The target is a KTSC domain-containing protein from Sphingosinicella humi, possibly a single domain of it, with this sequence: MPPEVEFPDSTAVARAAYRPGDCVLDLWWRQDDGDRTGRRYRYFDVPKAKYCELLAVHRAGGSVGEFCNREIKSHFDYAPAEED

The binder is a 125-residue nanobody, numbered sequentially along the chain, and it starts as: QVQLQESGGGLVQPGGSLRLSCAASGLTSDNYIIGWFRQAPGKEREFVAMIILSSRRTDYADSVKGRFTISRDNGKNTVYLQMDSLKPEDTAVYYCAAKKRGHHQVDDPSNYNSWGQGTQVTVSS

Predicted complex (target, then binder):
């Protein structure tokens, strides 16, 4: 149960969670404007350093959505989560 | 160049177990994902499980989580699918497939370039 980090100011990504033992990054992508929940996708073999970069962008007030599109979505294989 | 051969299918009672094997040859590195898919008559192939050969990271369809386990033989290119608590709904032809790692959806069969011939699993009283 990794801690989730919320991105209330991002129009694209609602939150993230990272499992360092498995190197799995979960991103919840907002499906439309105002989508507070987002759809969960699991990205495989994401290095911890890449997750730390995401958090640094967030803390600096940068665009989490642009980072995730550029650095995550176009570099790692993934699966949508079919939870519940 | 990549060739895949499934084995281990058969007839089993509900609640029973089977272990499928996928022998892969022609892999140029560990930079592959091996997936299991299944197809019941009149239905589309559906994702079952995958393993990233280099890291041994796995993922499963929700319908098989907790019942099926995918694994890789140590240092070999044989991948296993251990299927426990089998149900009649698991009846299908099971295929193994291979793709190189990239940035694609792993549960989409169109992203896999190499396919085995399939092995029949029948779960019936």
């Amino acid at each position: 149960m990794p801690p989730e980090v919320e991105f209330p100011d991002s129009t694209a990504v609602a939150r993230a969670a990272y499992r360092p033992g498995d190197c799995v990054l979960d991103l919840w992508w907002r499906q439309d404007d105002g989508d507070r929940t987002g759809r969960r996708y699991r990205y495989f073999d994401v290095p911890k350093a890449k997750y730390c970069e995401l958090l640094a962008v967030h803390r600096a007030g940068g665009s989490v959505g642009e980072f995730c599109n550029r650095e995550i979505k176009s570099h790692f294989d993934y699966a949508p989560a079919e939870e519940d | 160049q990549v060739q895949l051969q499934e084995s281990g299918g058969g007839l089993v009672q509900p609640g029973g177990s089977l272990r499928l094997s996928c022998a892969a040859s022609g892999l140029t590195s560990d930079n592959y994902i091996i997936g299991w898919f299944r197809q019941a008559p009149g239905k589309e192939r559906e994702f079952v499980a995958m393993i990233i050969l280099s890291s041994r990271r796995t993922d499963y369809a929700d319908s098989v989580k907790g019942r099926f386990t995918i694994s890789r033989d140590n240092g070999k290119n044989t991948v296993y699918l251990q299927m426990d608590s089998l149900k009649p709904e698991d009846t299908a032809v099971y295929y193994c497939a291979a793709k190189k790692r990239g940035h694609h959806q792993v549960d989409d069969p169109s992203n896999y370039n190499s396919w085995g011939q399939g092995t029949q699993v029948t779960v019936s009283s």

The site spans target strands carrying Arg42, Phe44 and Tyr78, and loops carrying Asp22, Asp45 and Ser74 to Asp77. The nanobody's CDR2 faces Asp22, Arg42, Phe44 and Asp45, while its CDR3 runs along Ser74 to Pro80, pairing backbone to backbone with Asp77 and Tyr78.

All structures, and the effects of all sequence changes, are inferred by computation rather than measured. Each candidate is made from, and compared with, the reference: the best design so far, initially the starting nanobody.

## Candidate 1: I52L/H103Y

Ile52 in CDR2 packs against the target's Phe44, and His103 in CDR3 lies on its Ser74, His75 and Phe76. The prediction is that I52L/H103Y reduces binding, so the reference stands. No reliable pose emerges. Leucine's shifted branch may fit Phe44 poorly, or tyrosine's hydroxyl may crowd the loop.

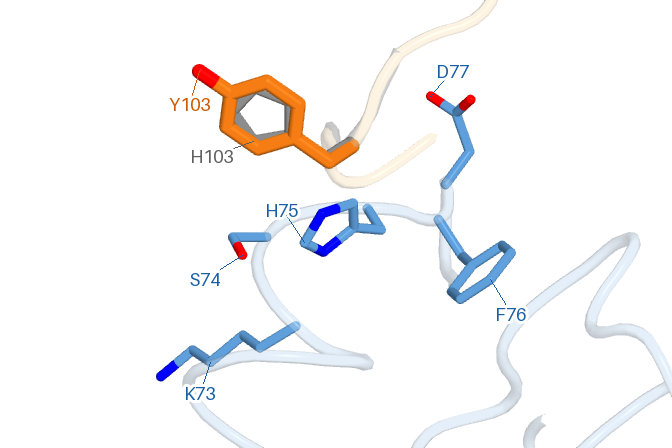
H103Y beside target Ser74, His75 and Phe76, with the old side chain gray, the new one orange and target residues blue. The close-ups each come from a single predicted structure, whose polar contacts are dashed; a bond that most other predictions lack is treated as absent in the text.

## Candidate 2: G102D/Q105E/V106I

In CDR3, Gly102 and Val106 make backbone hydrogen bonds to target Asp77 and Tyr78 respectively, and Gln105 rests on Tyr78 and Pro80. This variant is predicted to bind far worse and is dropped. Its placement is uncertain, but two added carboxylates near Asp77 could be repelled, and any side chain at 102 may obstruct the backbone pairing.

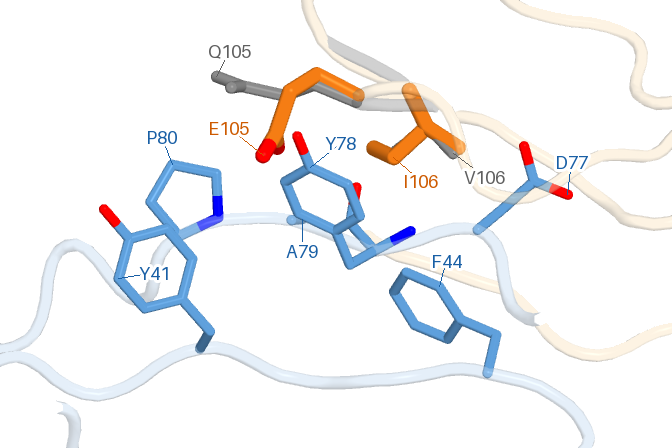
V106I and Q105E overlaid on the earlier pose, near target Asp77, Tyr78 and Pro80.

## Candidate 3: I52E/G102H

Ile52 contacts the target's Phe44, while Gly102 bonds to its Asp77. For this binder, I52E/G102H is expected to hinder binding severely, and neither substitution is kept. The complex cannot be modelled with confidence. Glutamate is a poor partner for an aromatic face, and histidine adds a ring where there may be room only for glycine.

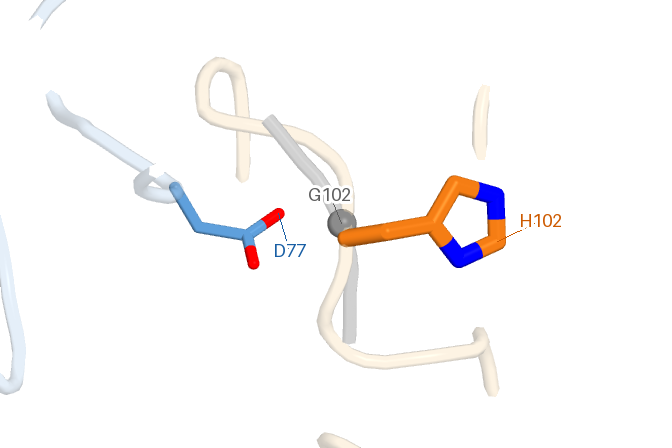
G102H overlaid on the earlier pose, beside target Asp77.

## Candidate 4: S55I/R101S

Both original residues engage the target's Asp45, Ser55 of CDR2 by a hydrogen bond and Arg101 of CDR3 by a salt bridge. The computed effect is a large reduction in binding, leaving the reference unchanged. Without a dependable pose, the cause is a guess: isoleucine may be too bulky and nonpolar at 55, or serine too short to cover Asp45.

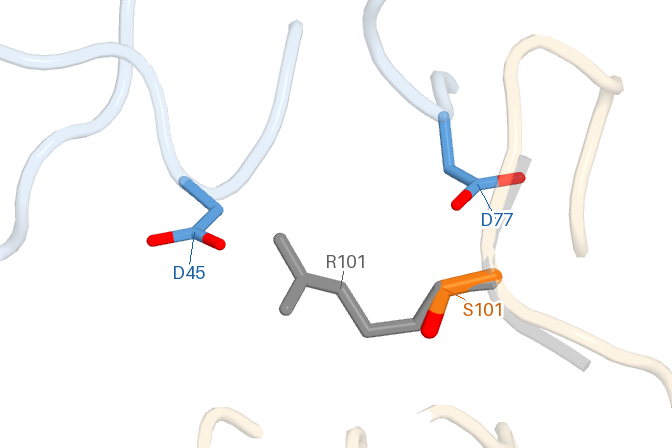
R101S near target Asp45 and Asp77.

## Candidate 5: R57Y/R101A/V106G

Arg57 in CDR2 hydrogen-bonds to the target backbone at Gly21 and Asp22. Arg101 pairs with target Asp45, and Val106 packs on target Asp77 and Tyr78. The variant is modelled as binding much worse and is set aside. No convincing arrangement is found. Alanine and glycine both remove packing surface, and glycine may also loosen the paired stretch of CDR3.

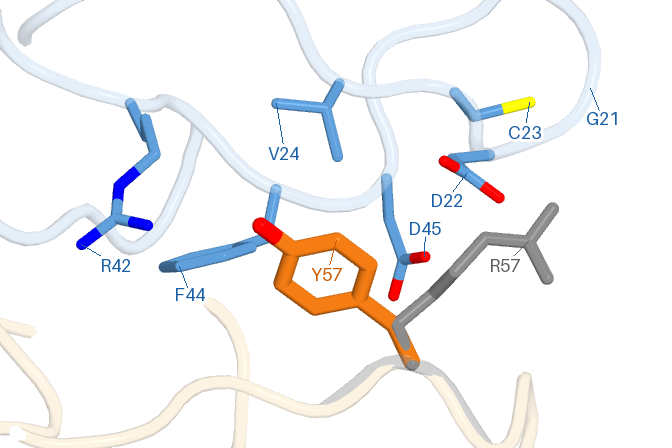
R57Y overlaid on the earlier pose, near target Gly21, Asp22 and Phe44.

## Candidate 6: R57A/Q105R

Arg57 reaches the target's Gly21 and Asp22, and Gln105 lies across its Tyr78 and Pro80. In this nanobody, R57A/Q105R is predicted to help binding greatly, and the candidate becomes the reference.

Ala57 only grazes target Phe44 and Asp45, while Arg105 keeps the packing on Tyr78 and Pro80. The binder's Lys65 is no longer near the like charge of target Arg42, and its Val106 loses contact with Asp77. A small residue at 57 may let CDR2 settle, and arginine's long chain may suit the two rings, but their contributions cannot be separated.

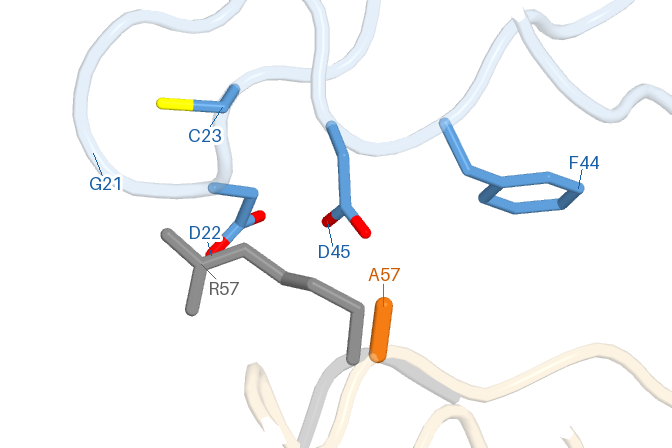
R57A near target Gly21, Asp22, Phe44 and Asp45.

## Candidate 7: I52V/R101L

Ile52 touches the target's Phe44, and Arg101 both packs against its Asp45 and forms a salt bridge with it. The prediction is enhanced binding, making this the new reference.

Val52 still meets Phe44, and Leu101 still covers Asp45, so the salt bridge appears dispensable. The binder's Ser55 trades its bond with Asp45 for one to the backbone of target Asp22, and both Ser55 and Ala57 now pack on Asp22. The smaller valine may allow this shift in CDR2.

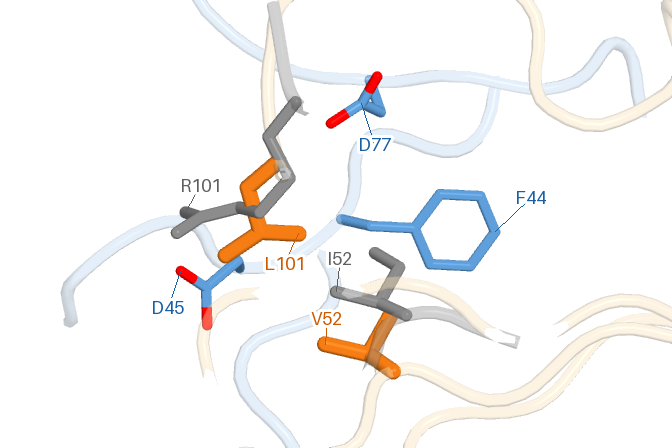
R101L and I52V beside target Phe44, Asp45 and Asp77.

## Candidate 8: A57D/G102S/R105Y

Ala57 sits against target Asp22 and Phe44, Gly102 bonds to target Asp77, and Arg105 covers target Tyr78 and Pro80. This variant is expected to bind far worse, so candidate 7 remains the reference. The model offers no trustworthy pose. Asp57 would face a like charge at Asp22, and even serine may be too large at 102.

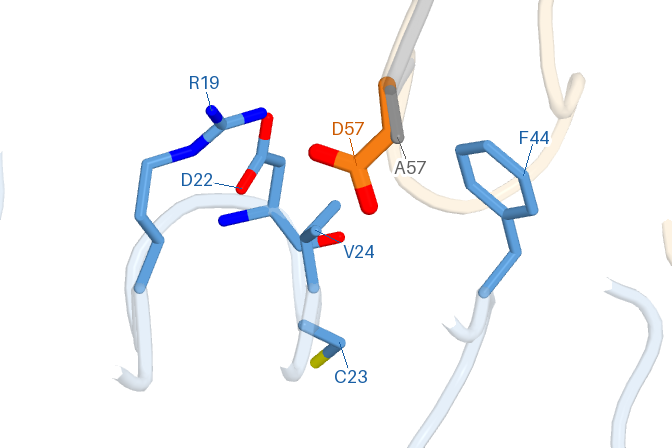
A57D overlaid on the earlier pose, near target Asp22 and Phe44.

## Candidate 9: S55Y/H104P/R105I

Ser55 bonds to the backbone of target Asp22. His104 uses its own backbone to bond with target Asp77 and Tyr78, and Arg105 packs on Tyr78 and Pro80. Together the substitutions are predicted to hinder binding greatly and are discarded. The pose is unresolved. Proline lacks an amide hydrogen and could interrupt the pairing, while tyrosine may overfill position 55.

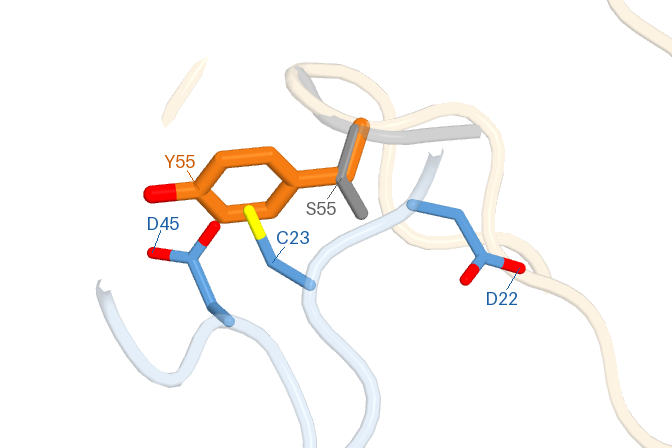
S55Y overlaid on the earlier pose, near target Asp22, Cys23 and Asp45.

## Candidate 10: I33R/S55H/G102H

Ile33 in CDR1 packs on the target's Asp77, which also bonds to Gly102, and Ser55 contacts its Asp22. The calculation indicates sharply reduced binding, and the reference holds. No pose is well supported. Arginine could in principle pair with Asp77, but all three substitutions add bulk, two of them around that one residue.

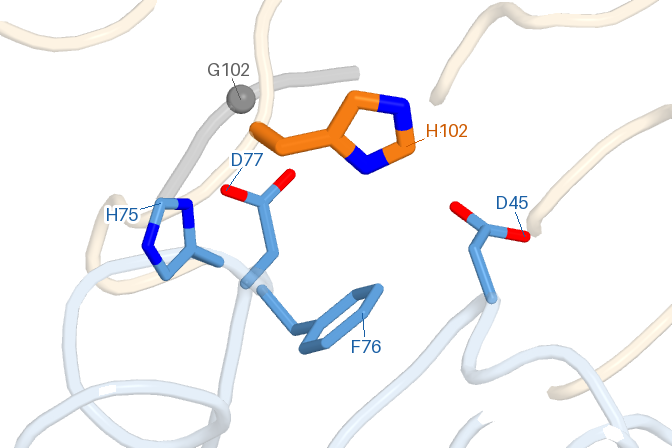
G102H near target His75, Phe76 and Asp77.

## Candidate 11: A57Y/R105Y

Ala57 touches target Asp22 and Phe44, and Arg105 lies on target Tyr78 and Pro80. The variant is predicted to bind worse and is not adopted.

Tyr57 extends to target Val24 and Arg42, hydrogen-bonding to the latter, and Tyr105 adds target Ala79. However, the binder's Ser55 loses Asp22 and its Asp59 loses Phe44. The ring at 57 may gain its contacts by displacing neighbours.

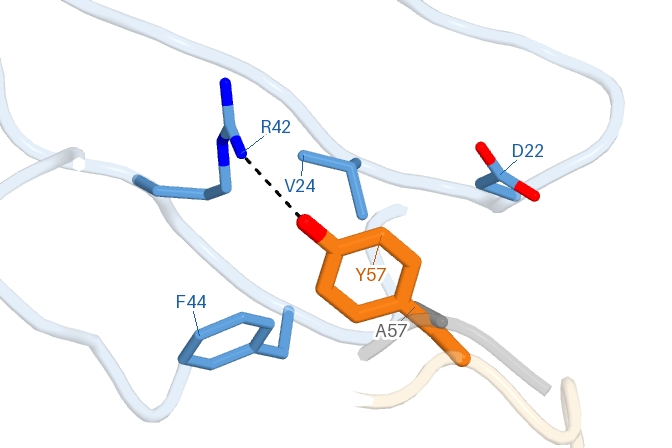
A57Y among target Asp22, Val24, Arg42 and Phe44.

## Candidate 12: V52D/S55D

Val52 packs on the target's Phe44, and Ser55 bonds to the backbone of its Asp22. For this binder, V52D/S55D is computed to hinder binding severely, and both are dropped. The binding geometry is uncertain. Repulsion is plausible, since two carboxylates would approach target Asp22 and Asp45, one at the expense of a hydrophobic contact.

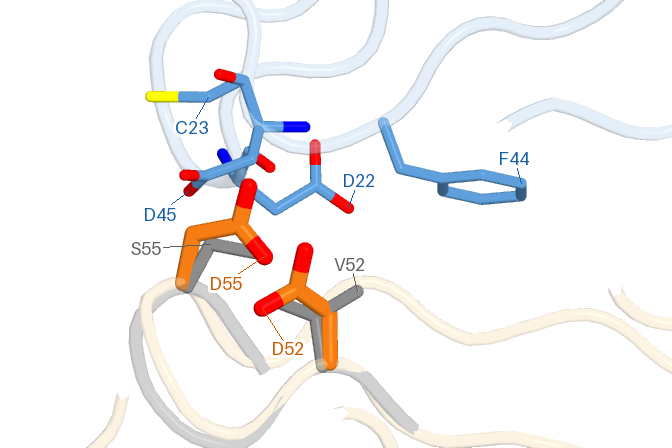
S55D and V52D overlaid on the earlier pose, near target Asp22, Phe44 and Asp45.

## Candidate 13: L101I/H104N

Leu101 covers target Asp45, and the backbone of His104 bonds to target Asp77 and Tyr78. The predicted effect is reduced binding, so the reference stays.

Asn104 preserves those bonds, and the binder's His103 gains a backbone bond to Asp77, but Ile101 only brushes Asp45 and Asp77. Isoleucine branches nearer the backbone than leucine and may lack the necessary reach.

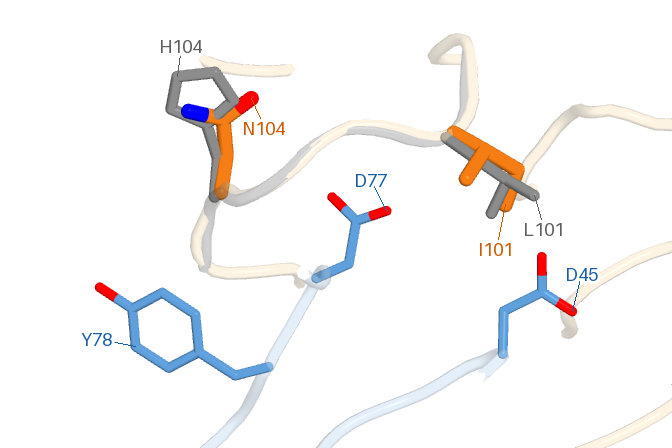
H104N and L101I beside target Asp45, Asp77 and Tyr78.

## Candidate 14: A57I/L101G/R105G

Ala57 packs on the target's Asp22 and Phe44, Leu101 on its Asp45, and Arg105 on its Tyr78 and Pro80. This variant is expected to bind much worse and is rejected. The nanobody is not placed reliably. Two glycines would strip CDR3 of packing and make it more flexible, while isoleucine may crowd position 57.

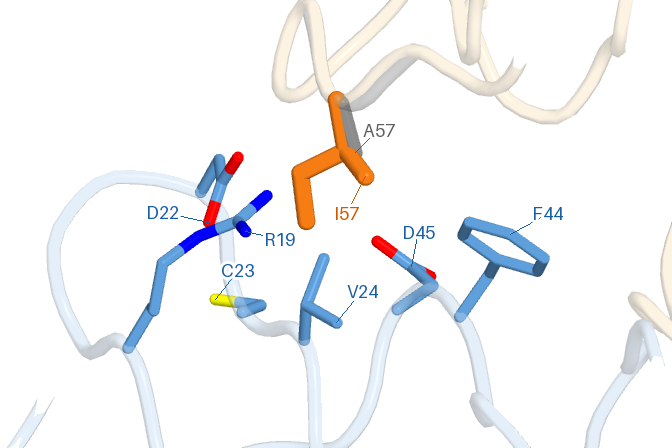
A57I overlaid on the earlier pose, near target Asp22, Val24 and Phe44.

## Candidate 15: H103L/H104Y

His103 spans target Ser74, His75 and Phe76, while His104 pairs through its backbone with target Asp77 and Tyr78. Here the substitutions are predicted to hinder binding greatly, and neither is retained.

Tyr104 keeps the backbone bonds, but Leu103 touches only His75. A flat ring probably covers this loop better than a branched chain, although tyrosine may carry a cost of its own.

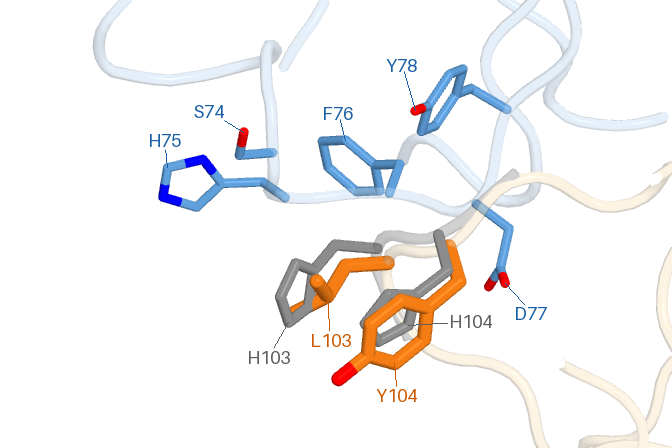
H103L and H104Y along target Ser74 to Tyr78.

## Candidate 16: S55L/K99N/L101Y

Ser55 bonds to target Asp22, Lys99 in CDR3 forms a salt bridge with target Asp77, and Leu101 packs on target Asp45. The prediction is a large loss of binding, so candidate 7 still stands. No credible pose results. Asparagine cannot supply lysine's charge, leucine lacks serine's hydroxyl, and tyrosine may be too large at 101.

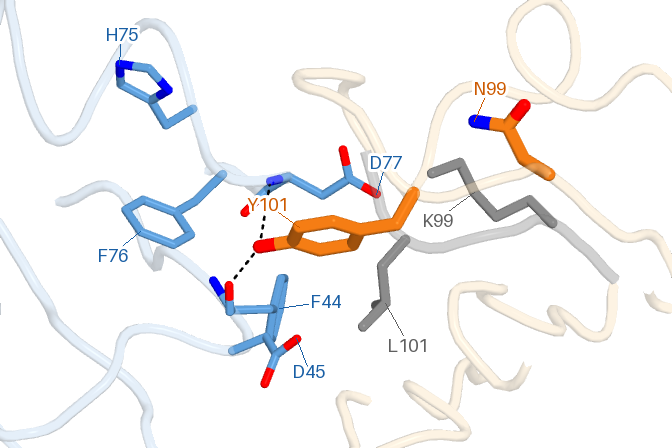
L101Y and K99N near target Phe44, Asp45 and Asp77.

## Candidate 17: S55T/H103F/D107N

Ser55 bonds to the backbone of target Asp22, His103 lies on target Ser74 to Phe76, and Asp107 in CDR3 is only in glancing contact with target Pro80. The variant is predicted to bind better and becomes the reference.

Thr55, Phe103 and Asn107 keep their predecessors' contacts. The framework's Asp62 gains a backbone bond to target Glu82, although binder Lys65 and Arg105 now lie near the like charges of target Arg40 and Arg39. The contacts do not clearly explain the gain; snugger nonpolar packing or the removal of a negative charge may contribute.

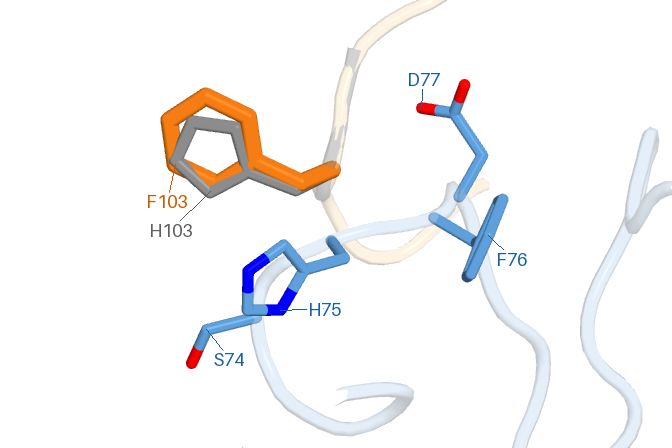
H103F against target Ser74, His75 and Phe76.

## Candidate 18: V52L/T55S/F103H

Val52 meets the target's Phe44, Thr55 bonds to its Asp22, and Phe103 covers its Ser74 to Phe76. For this binder, the combination is expected to hinder binding, so candidate 17 remains the reference.

Ser55 and His103 hold the same contacts, whereas Leu52 leaves Phe44 and merely skims target Asp45. As in candidate 1, leucine may be the wrong shape, though the two reversions could share the cost.

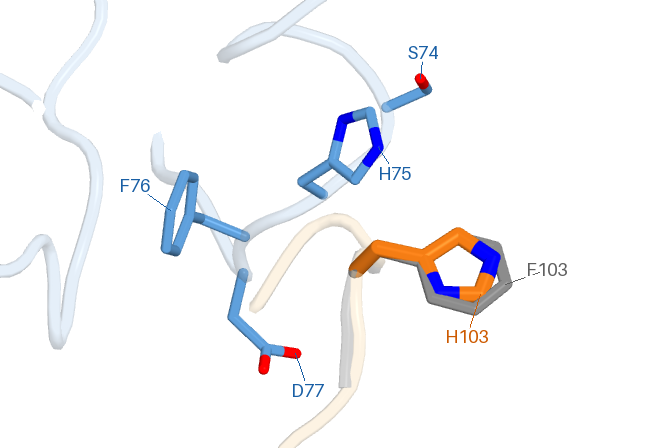
F103H against target Ser74, His75 and Phe76.

## Candidate 19: T55H/D59W

Thr55 bonds to the backbone of target Asp22. Asp59 in CDR2 forms a salt bridge with target Arg42 and packs on target Phe44. The computed outcome is greatly reduced binding, and the candidate is dropped.

His55 packs on target Asp22 and Cys23 but bonds to Asp45, as the binder's Ser54 now does. Trp59 touches target Phe44 and Ala79. The salt bridge, the Asp22 backbone bond and the framework's bond to target Glu82 all disappear, probably outweighing the new contacts.

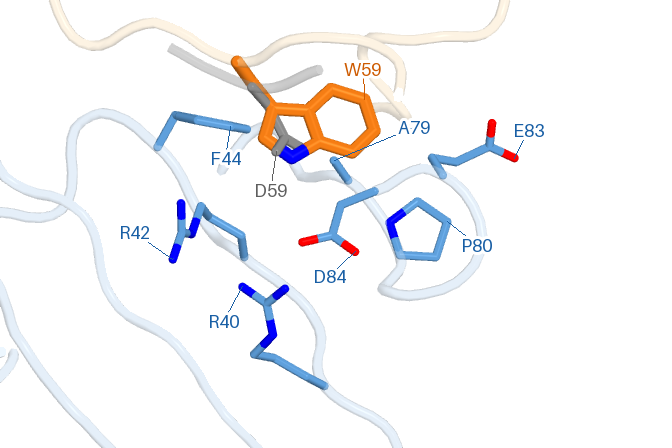
D59W near target Arg42, Phe44 and Ala79.

## The resulting design

The best design overall is candidate 17, carrying I52V/S55T/R57A/R101L/H103F/Q105R/D107N. Its interface is modelled with confidence, and it is predicted to bind far better than the starting nanobody.

Its sequence is: QVQLQESGGGLVQPGGSLRLSCAASGLTSDNYIIGWFRQAPGKEREFVAMIVLSTRATDYADSVKGRFTISRDNGKNTVYLQMDSLKPEDTAVYYCAAKKLGFHRVNDPSNYNSWGQGTQVTVSS

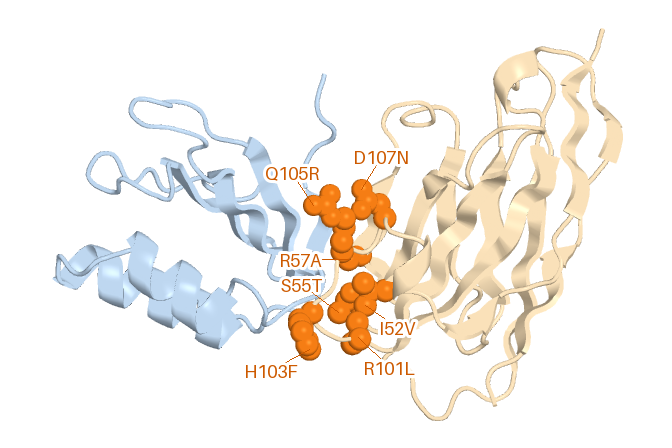
The whole final complex, with the target pale blue, the binder pale orange and side chains that differ from the start shown as orange spheres.

Because substitutions always come in groups, preferences at individual positions remain inferences. The predictions favor a CDR3 whose backbone pairs with target Asp77 and Tyr78 through positions 102, 104 and 106, with glycine kept at 102. Around this pairing, they favor Lys99 and Ile33 against target Asp77, leucine at 101 over Asp45, a ring without a hydroxyl at 103 on Ser74 to Phe76, and arginine at 105 across Tyr78 and Pro80.

In CDR2, they favor compact side chains. Valine at 52 joins Met50 on target Phe44, and alanine at 57 fits between Phe44 and Asp22. A small hydroxyl residue at 55 bonds to the Asp22 backbone, while aspartate at 59 pairs with target Arg42.

They disfavor new carboxylates near the target's Asp22, Asp45 and Asp77, bulk at binder positions 55 and 57, any side chain at 102, and proline or additional glycine in the contacting stretch of CDR3.